Our target is the bacterial ribonuclease VapC.

Here is its sequence: MAVRSALSRFLRRHRVFAADTMVFIYHLQEHPRYSAATQVLLAAWEGGSHRGVASVISLAEVLVKPLRDGNAGAAEDYRRLLTTFPNLRLLEVNQSIAEAAAQLRAAYGLPMPDMIQAATAVAAGATGFVTNDPAFRRVEGLEVLILDDVIQPRR

And here is the 91-residue minibinder we start from: MTEKEKRLEKKFRKIWNQLLEAVKKGDHELYMKIARKNFGPEMVKKMDFLFDLLLLEYFEGGGEFDDLFLDFAFNQLFKFYLEDVERRARQ

Predicted starting complex, target first:
């Protein structure tokens, strides 16, 4: 078996993967530590070898800061990214997802926005889930890629 | 892809290969020298962010780069390179 990094193994194992809100925030803000990894992950969607999944609540969450700052241009750029990115499905929270999220919250006790993210991933057929919150490892049915595990800071 | 873009891709691929050789050595100073020689300051910053990921991919990959990873990275960075060339032409 070929030796591969966690990022490369994740991409080869998961043709459909989801991302939580922070992945999009790191990407949009060009975070110095995480944006190299988010660029590769989104390039996999853009190129069509992979399918992406996100919840509409991520759209709400990324818009908060530009709206608070009165930056209509950034808000429009952020909206355009999530709603038009190639091969990225932005799913609404329907009754089935809401009920699945309630079951996940009952089982794991994680915040409801996080459980909606996980429930959305599962409902869309994603097998991988990208986040920087290690609490998601407890959620069964998804292989979780933690960005901190992929990227080490230079000292 | 236009003929201009094909020529620029060939040029970028030569630079990219030099950068990857610096990564294989773990030589951040050489990597940054190559980047500063060939790119404007905004692209140099993007290349600096990428160094640690490239290094991790190489050494965690057993002394090889994963070809799927390289394809994603190259294609994304080539888009940034085209923007960088255009930006510098306007100055």
């Amino acid at each position: 078996m070929a030796v591969r990094s966690a990022l490369s193994r994740f991409l080869r194992r998961h043709r459909v993967f989801a991302a939580d809100t922070m992945v999009f925030i790191y990407h949009l803000q060009e975070h110095p530590r995480y944006s190299a990894a988010t660029q590769v992950l989104l390039a996999a969607w853009e190129g069509g070898s992979h399918r992406g999944v996100a919840s509409v609540i991520s759209l709400a969450e990324v818009l908060v800061k530009p709206l608070r700052d009165g930056n209509a241009g950034a808000a429009e750029d952020y909206r355009r990214l999530l709603t038009t990115f190639p091969n990225l499905r932005l799913l609404e929270v329907n009754q089935s997802i809401a009920e699945a999220a309630a079951q996940l919250r009952a089982a794991y006790g994680l915040p409801m926005p996080d459980m909606i993210q996980a429930a959305t991933a599962v409902a869309a057929g994603a097998t991988g889930f990208v986040t920087n919150d290690p609490a998601f490892r407890r959620v069964e049915g998804l292989e979780v890629l933690i960005l901190d595990d992929v990227i080490q800071p230079r000292r | 892809m236009t003929e201009k873009e094909k020529r620029l891709e060939k040029k970028f691929r030569k630079i990219w290969n030099q950068l990857l050789e610096a990564v294989k050595k773990g030589d951040h100073e050489l990597y940054m020298k190559i980047a500063r020689k060939n790119f404007g300051p905004e692209m140099v910053k993007k290349m600096d962010f990428l160094f640690d990921l490239l290094l991790l991919e190489y050494f965690e990959g057993g002394g090889e780069f994963d070809d799927l990873f390289l394809d994603f990275a190259f294609n994304q960075l080539f888009k940034f390179y085209l923007e960088d060339v255009e930006r510098r032409a306007r100055q």

Every structure and effect we discuss is a computer prediction, unconfirmed by experiment.

We begin with the starting design as our template, meaning the best design so far, and change Leu56 to Thr. This leucine, in the binder's third helix, rests against the target's Val150. Should the binder carry this replacement, its predicted affinity falls sharply. The variant cannot be placed reliably on the target, so we have no new contacts to inspect. In this particular template, a shorter, more polar side chain may be unable to maintain the hydrophobic contact. We keep the leucine.

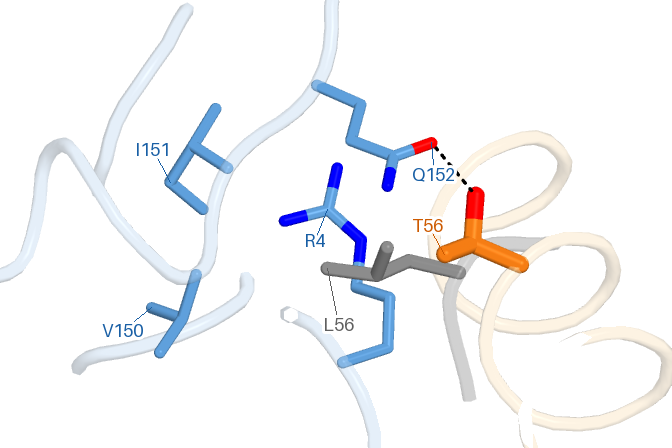
Leu56 to Thr, with the old side chain in gray, the new one in orange, and the target's Arg4, Val150, Ile151 and Gln152 in blue. Only one of the repeated predictions is pictured each time, with dashes for its possible hydrogen bonds; the text counts only contacts that most of the models share.

Next door we try Glu57 to Asn. The glutamate forms hydrogen bonds with the target's Ser5 and Ser8. Asparagine, when placed in the template, shifts predicted binding very unfavorably, and no dependable bound arrangement emerges. It is shorter than glutamate and uncharged, so it plausibly struggles to hold both serines. The template stands.

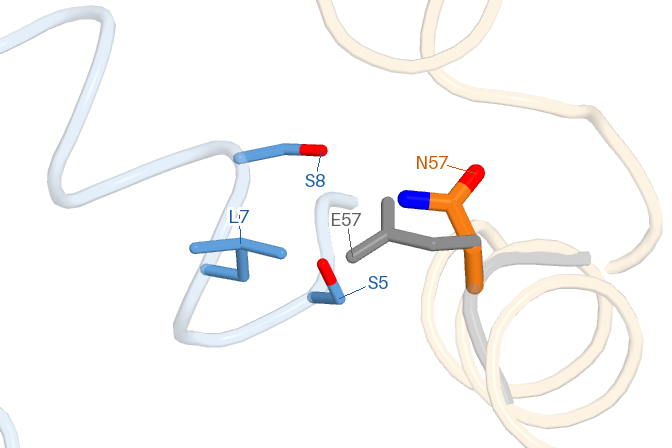
Glu57 to Asn, laid onto the template's pose, beside the target's Ser5, Leu7 and Ser8.

Now we go to the binder's fourth helix for Phe69 to Ser. The phenylalanine ring lies against the target's Leu7 and Val40. Computed binding by the serine variant trails far behind the template's, and its position on the target becomes uncertain. A small hydroxyl side chain presumably leaves that greasy patch uncovered. Phe69 stays.

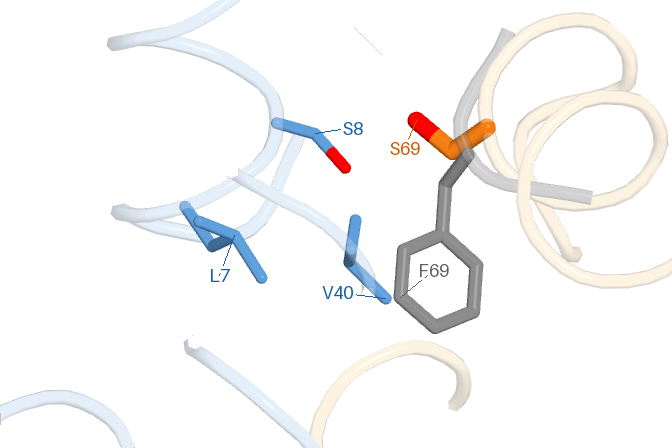
Phe69 to Ser, overlaid on the template's pose, with the target's Leu7, Ser8 and Val40.

One turn along the helix comes Phe72 to Ile. This ring touches a broad stretch of the target: Leu11, Val40, Ala43, Ala44 and His50. Should the binder carry isoleucine here, its affinity is expected to rise a great deal. Ile72 keeps only Val40, Ala43 and Ala44, but its neighbors adjust. The binder's Leu68 takes over the target's Leu11, while its Gln76 meets the target's Ala43 and hydrogen-bonds to Glu46. A likely reading is that a more compact hydrophobic side chain lets the whole helix settle better. This variant becomes the template.

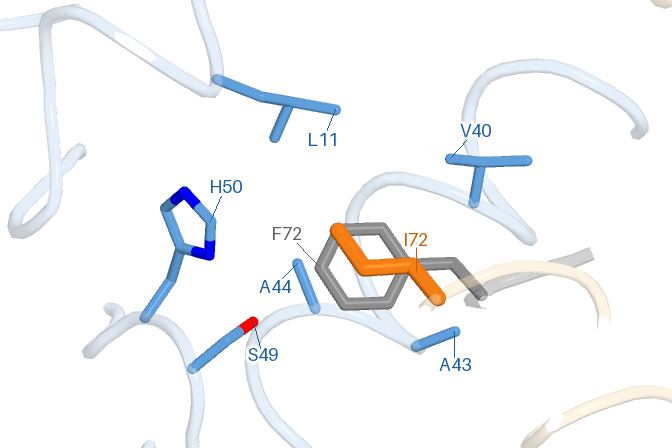
Phe72 to Ile among the target's Leu11, Val40, Ala43, Ala44, Ser49 and His50.

Our next step is Lys4 to Arg, in the binder's first helix, where the lysine has no lasting contact with the target. Arginine, placed in the template, leaves modelled binding about where it is. It finds no partner either, as we might expect when one positive side chain replaces another away from the interface. We do not carry it forward.

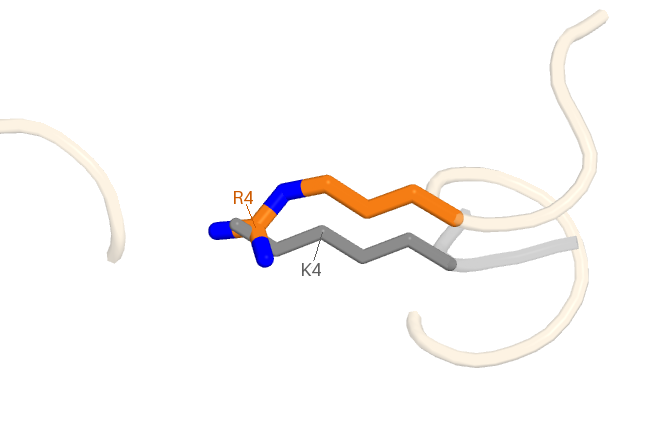
Lys4 to Arg, with no target residue near enough to draw.

What about reversing that charge, with Lys4 to Glu? Predicted binding by this variant resembles the template's. Like the lysine, the glutamate stays clear of the target. Elsewhere, the binder's Phe49 picks up a contact with the target's Glu30, to no evident benefit. Charge seems to matter little at position 4, and we retain the lysine.

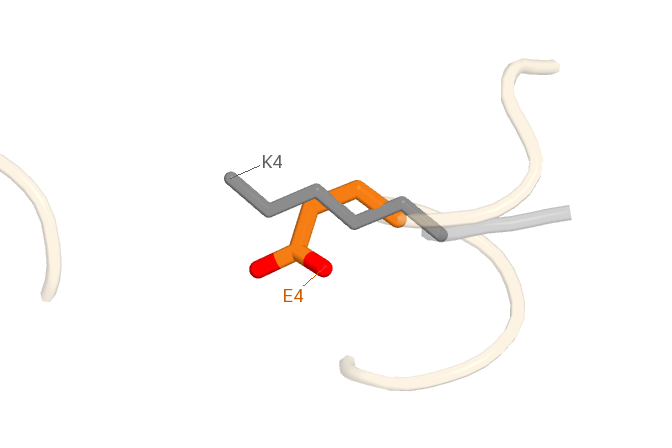
Lys4 to Glu, with no target residue close enough to appear.

We turn to the loop between the binder's third and fourth helices, for Asp66 to Trp. The aspartate forms salt bridges with the target's Arg4 and Arg12 and nestles against Ser8 and Arg12. Should the binder carry tryptophan, its computed affinity drops steeply, and the prediction settles on no trustworthy complex. A bulky, neutral ring cannot form those salt bridges, which is probably the problem, though crowding may add to it. Asp66 remains.

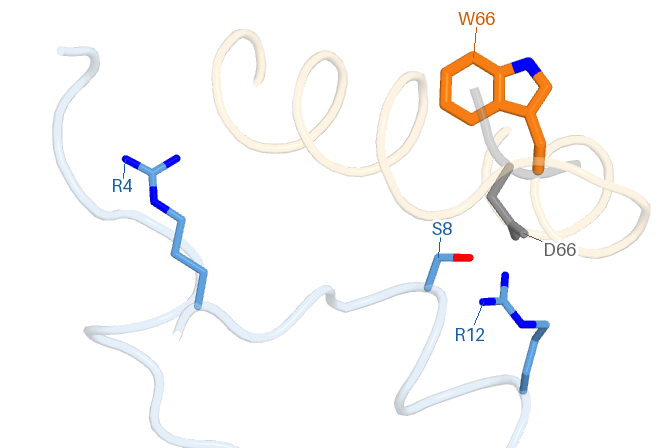
Asp66 to Trp, facing the target's Arg4, Ser8 and Arg12.

Back in the fourth helix we try Lys79 to Thr. The lysine makes a salt bridge with the target's Glu46. This replacement leaves predicted binding essentially where the template has it. Thr79 makes no regular contact with the target, and the binder's Gln76 moves its hydrogen bond from the target's Glu46 to Gln39. Either this salt bridge contributes little, as is common for those exposed to water, or the rearrangement compensates. The template keeps Lys79.

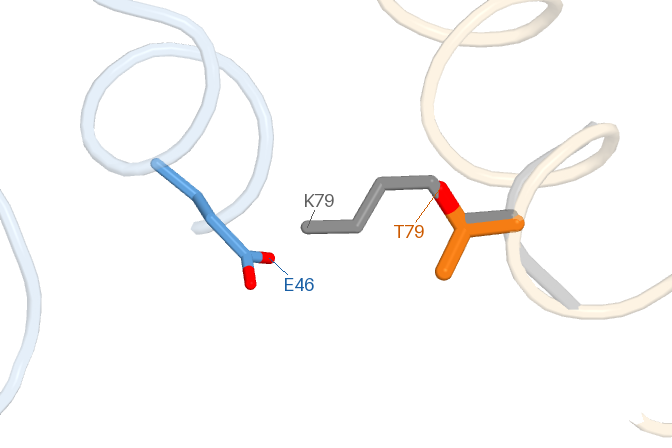
Lys79 to Thr, shown with the target's Glu46.

Now consider Glu60 to Leu, in the third helix, where the glutamate leans on the target's Ser5. Modelled binding by the leucine variant falls far short of the template's. Leu60 still touches Ser5 and adds the target's Pro153. Farther away, the binder's Phe49 gains the target's Glu30, and its Phe80 loses Gln39. These contacts do not readily explain so large a drop, though a wholly nonpolar side chain may be ill suited to this spot. We stay with glutamate.

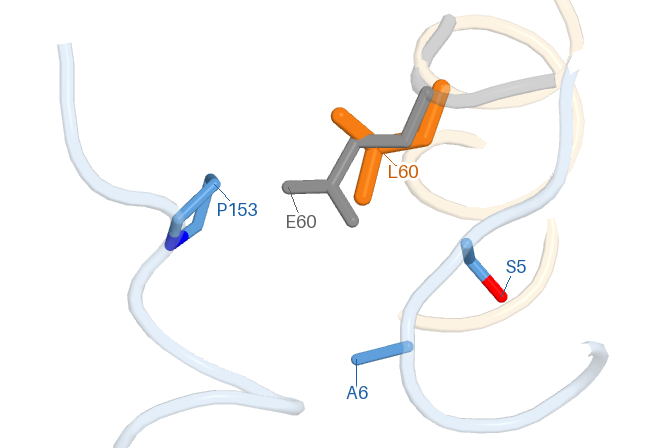
Glu60 to Leu near the target's Ser5, Ala6 and Pro153.

With Glu57 to His, we return to the residue that hydrogen-bonds to the target's Ser5 and Ser8. Should the binder carry histidine, its affinity is predicted to fall a long way. His57 keeps the bond to Ser5 and touches Leu7, but the bond to Ser8 is gone, as is the one between the binder's Gln76 and the target's Glu46. Taken with the asparagine result, this suggests that glutamate's reach and carboxylate suit the pair of serines especially well. Glu57 stays.

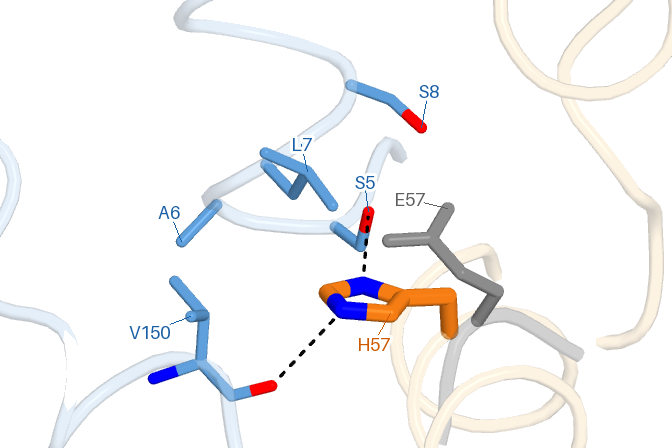
Glu57 to His, with the target's Ser5, Ala6, Leu7, Ser8 and Val150.

The next step is Leu56 to Thr, this time in the template containing Ile72, where the leucine lies against the target's Gln152. Placed in this template, threonine shifts predicted binding favorably. It maintains the contact with Gln152 and adds a hydrogen bond to that residue's backbone, something a leucine side chain cannot do. The binder's Phe51, Leu53 and Gln76 also gain contacts with the target's Arg154, Ala37 and Gln39, respectively, although Gln76 gives up its bond to Glu46.

Notice that the same replacement fares very badly in our first step, and the two templates differ only at position 72. Isoleucine there apparently seats the binder so that position 56 faces a polar partner. We carry Thr56 forward.

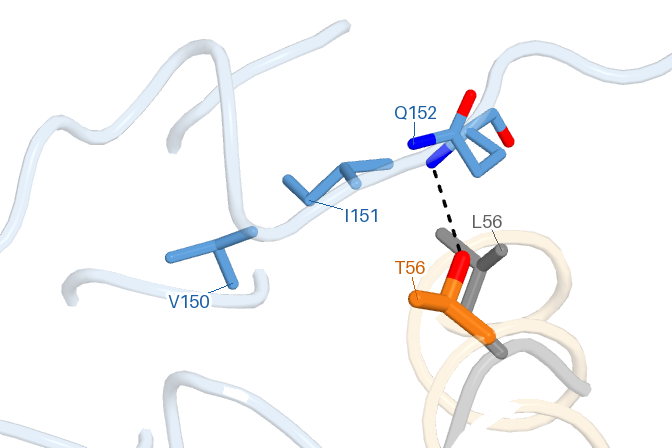
Leu56 to Thr alongside the target's Val150, Ile151 and Gln152.

On this new template we try Phe69 to Gln. The ring still covers the target's Leu7 and Val40. Computed binding by the glutamine variant lags far behind the template's, and we get no reliable placement to examine. Glutamine is larger than serine but also polar, so both results point toward a need for hydrophobic bulk. We keep the phenylalanine.

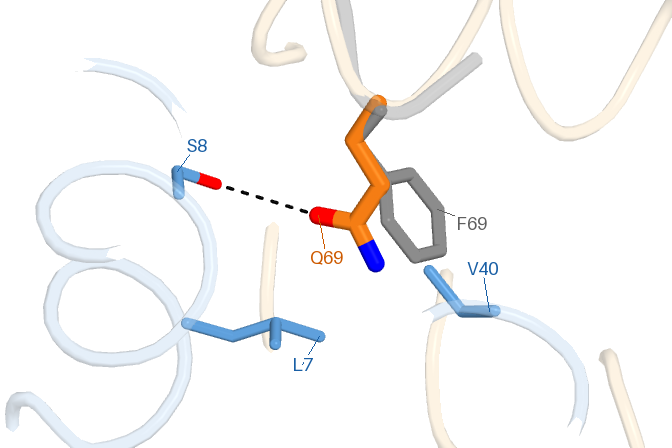
Phe69 to Gln, opposite the target's Leu7, Ser8 and Val40.

Then we have Phe59 to Glu, in the third helix, where the ring makes no persistent contact with the target. Should the binder carry glutamate here, its expected affinity holds roughly steady. Glu59 does not engage the target either, which is probably why such a drastic change in chemistry is tolerated. The template is unchanged.

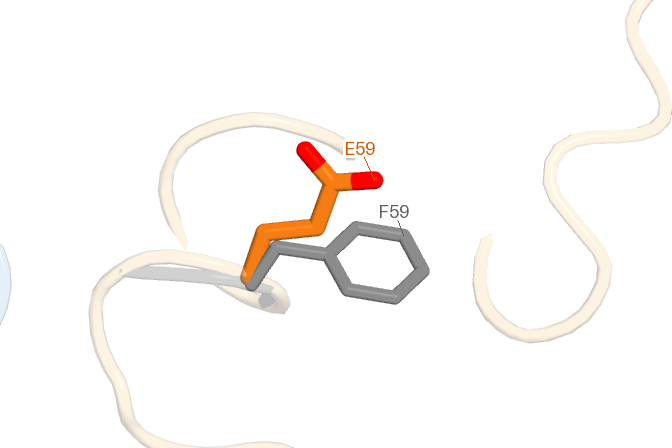
Phe59 to Glu, with no target residue within drawing range.

Now take Thr56 to Tyr. The threonine touches the target's Gln152 and hydrogen-bonds to its backbone. Tyrosine, when placed in the template, shifts modelled binding unfavorably. It bonds instead to the backbone of the target's Asp149 and rests on Val150, while the binder's Leu53 loses the target's Ala37. Both side chains offer a hydroxyl, but tyrosine holds it much farther out, which may disturb the neighboring fit. Thr56 stays.

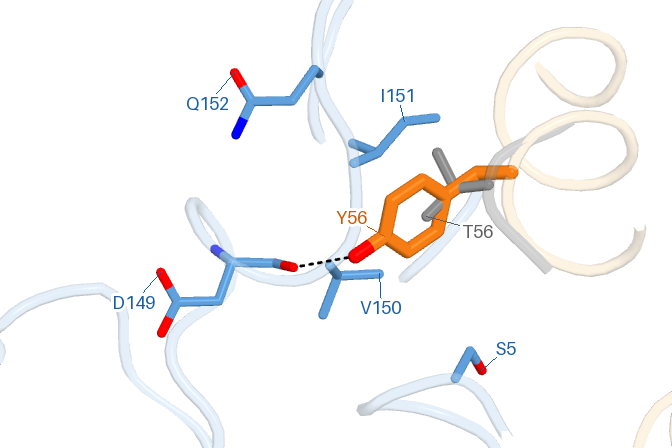
Thr56 to Tyr, with the target's Ser5, Asp149, Val150, Ile151 and Gln152.

We move to Leu77 to Tyr, in the fourth helix. The leucine has no consistent contact with the target. Predicted binding by the tyrosine variant surpasses the template's. Yet Tyr77 only grazes the target's Ala36 and Gln39, and the binder's Gln76 loses its contact with Gln39. The larger ring might fill space at the edge of the interface, but the contacts leave the gain largely unexplained. This variant becomes the template.

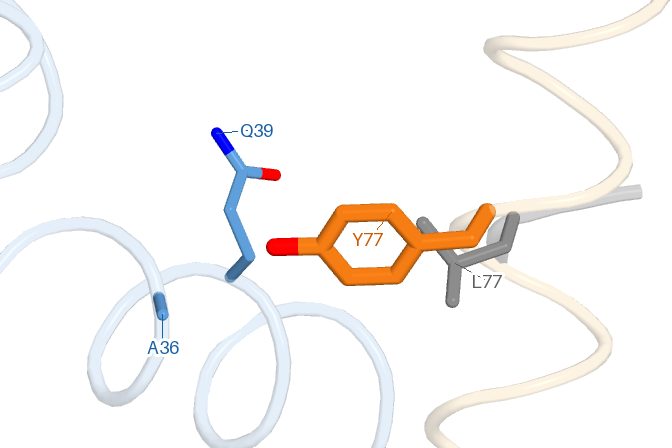
Leu77 to Tyr near the target's Ala36 and Gln39.

From there we try Glu60 to Tyr. The glutamate now touches the target's Ser5 and hydrogen-bonds to Gln152. Should the binder carry tyrosine, its computed affinity stays about level. Tyr60 lies against Gln152, and the binder's Leu53 and Leu55 gain contacts with the target's Ile151 and Arg154, respectively. Meanwhile, that arginine loses its contacts with the binder's His28 and its salt bridge with Asp48. Gains and losses may simply cancel. Negative charge seems dispensable at position 60, and tyrosine's polar tip may distinguish it from leucine, although we test the two in different templates. We retain Glu60.

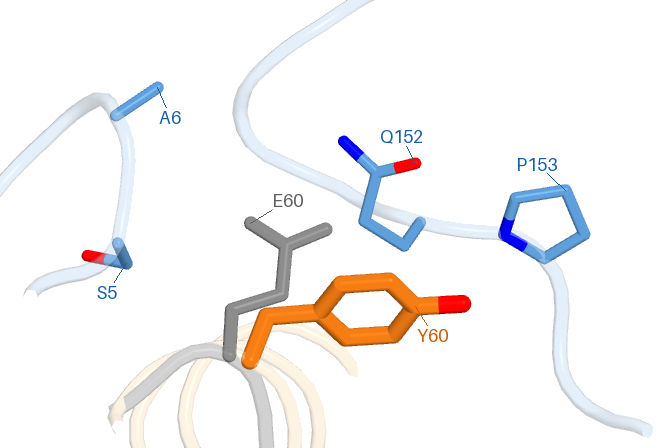
Glu60 to Tyr beside the target's Ser5, Ala6, Gln152 and Pro153.

Our best design overall therefore carries Phe72 to Ile, Leu56 to Thr and Leu77 to Tyr, and it is predicted to bind far better than the starting design.

Here is its sequence: MTEKEKRLEKKFRKIWNQLLEAVKKGDHELYMKIARKNFGPEMVKKMDFLFDLLLTEYFEGGGEFDDLFLDIAFNQYFKFYLEDVERRARQ

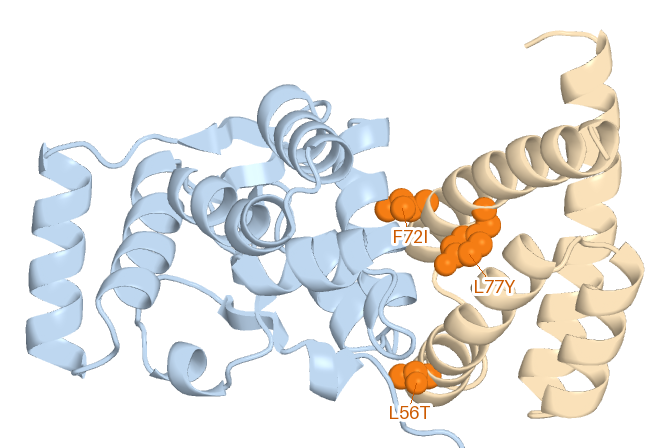
The whole final complex, with the target in pale blue, the binder in pale orange, and the side chains that differ from the start as orange spheres.

So what does VapC want from a binder? The predictions favor a hydrophobic center supplied by the binder's third and fourth helices. That means a large nonpolar side chain, Phe69, over the target's Leu7 and Val40, and a more compact one, Ile72, against Val40, Ala43 and Ala44. At the edge, they prefer tyrosine to leucine at binder position 77.

Around that center, they favor polar groups of the proper length: Asp66 for the target's Arg4 and Arg12, Glu57 for its Ser5 and Ser8, and, once Ile72 is present, Thr56 for the backbone of its Gln152. The modelled interface also has the binder's Leu53 against the target's Leu7, Ala36 and Ala37, and the binder's His28, Asp48 and Asp52 around the target's Arg154, though no step tests those positions. Binder positions 4, 59 and 79 tolerate the replacements we try.

The predictions argue against polar side chains at 69, asparagine or histidine at 57, tryptophan at 66, tyrosine at 56, and leucine at 60, where glutamate or tyrosine serves. And they favor judging each replacement in its own template, because what suits position 56 depends on what sits at 72.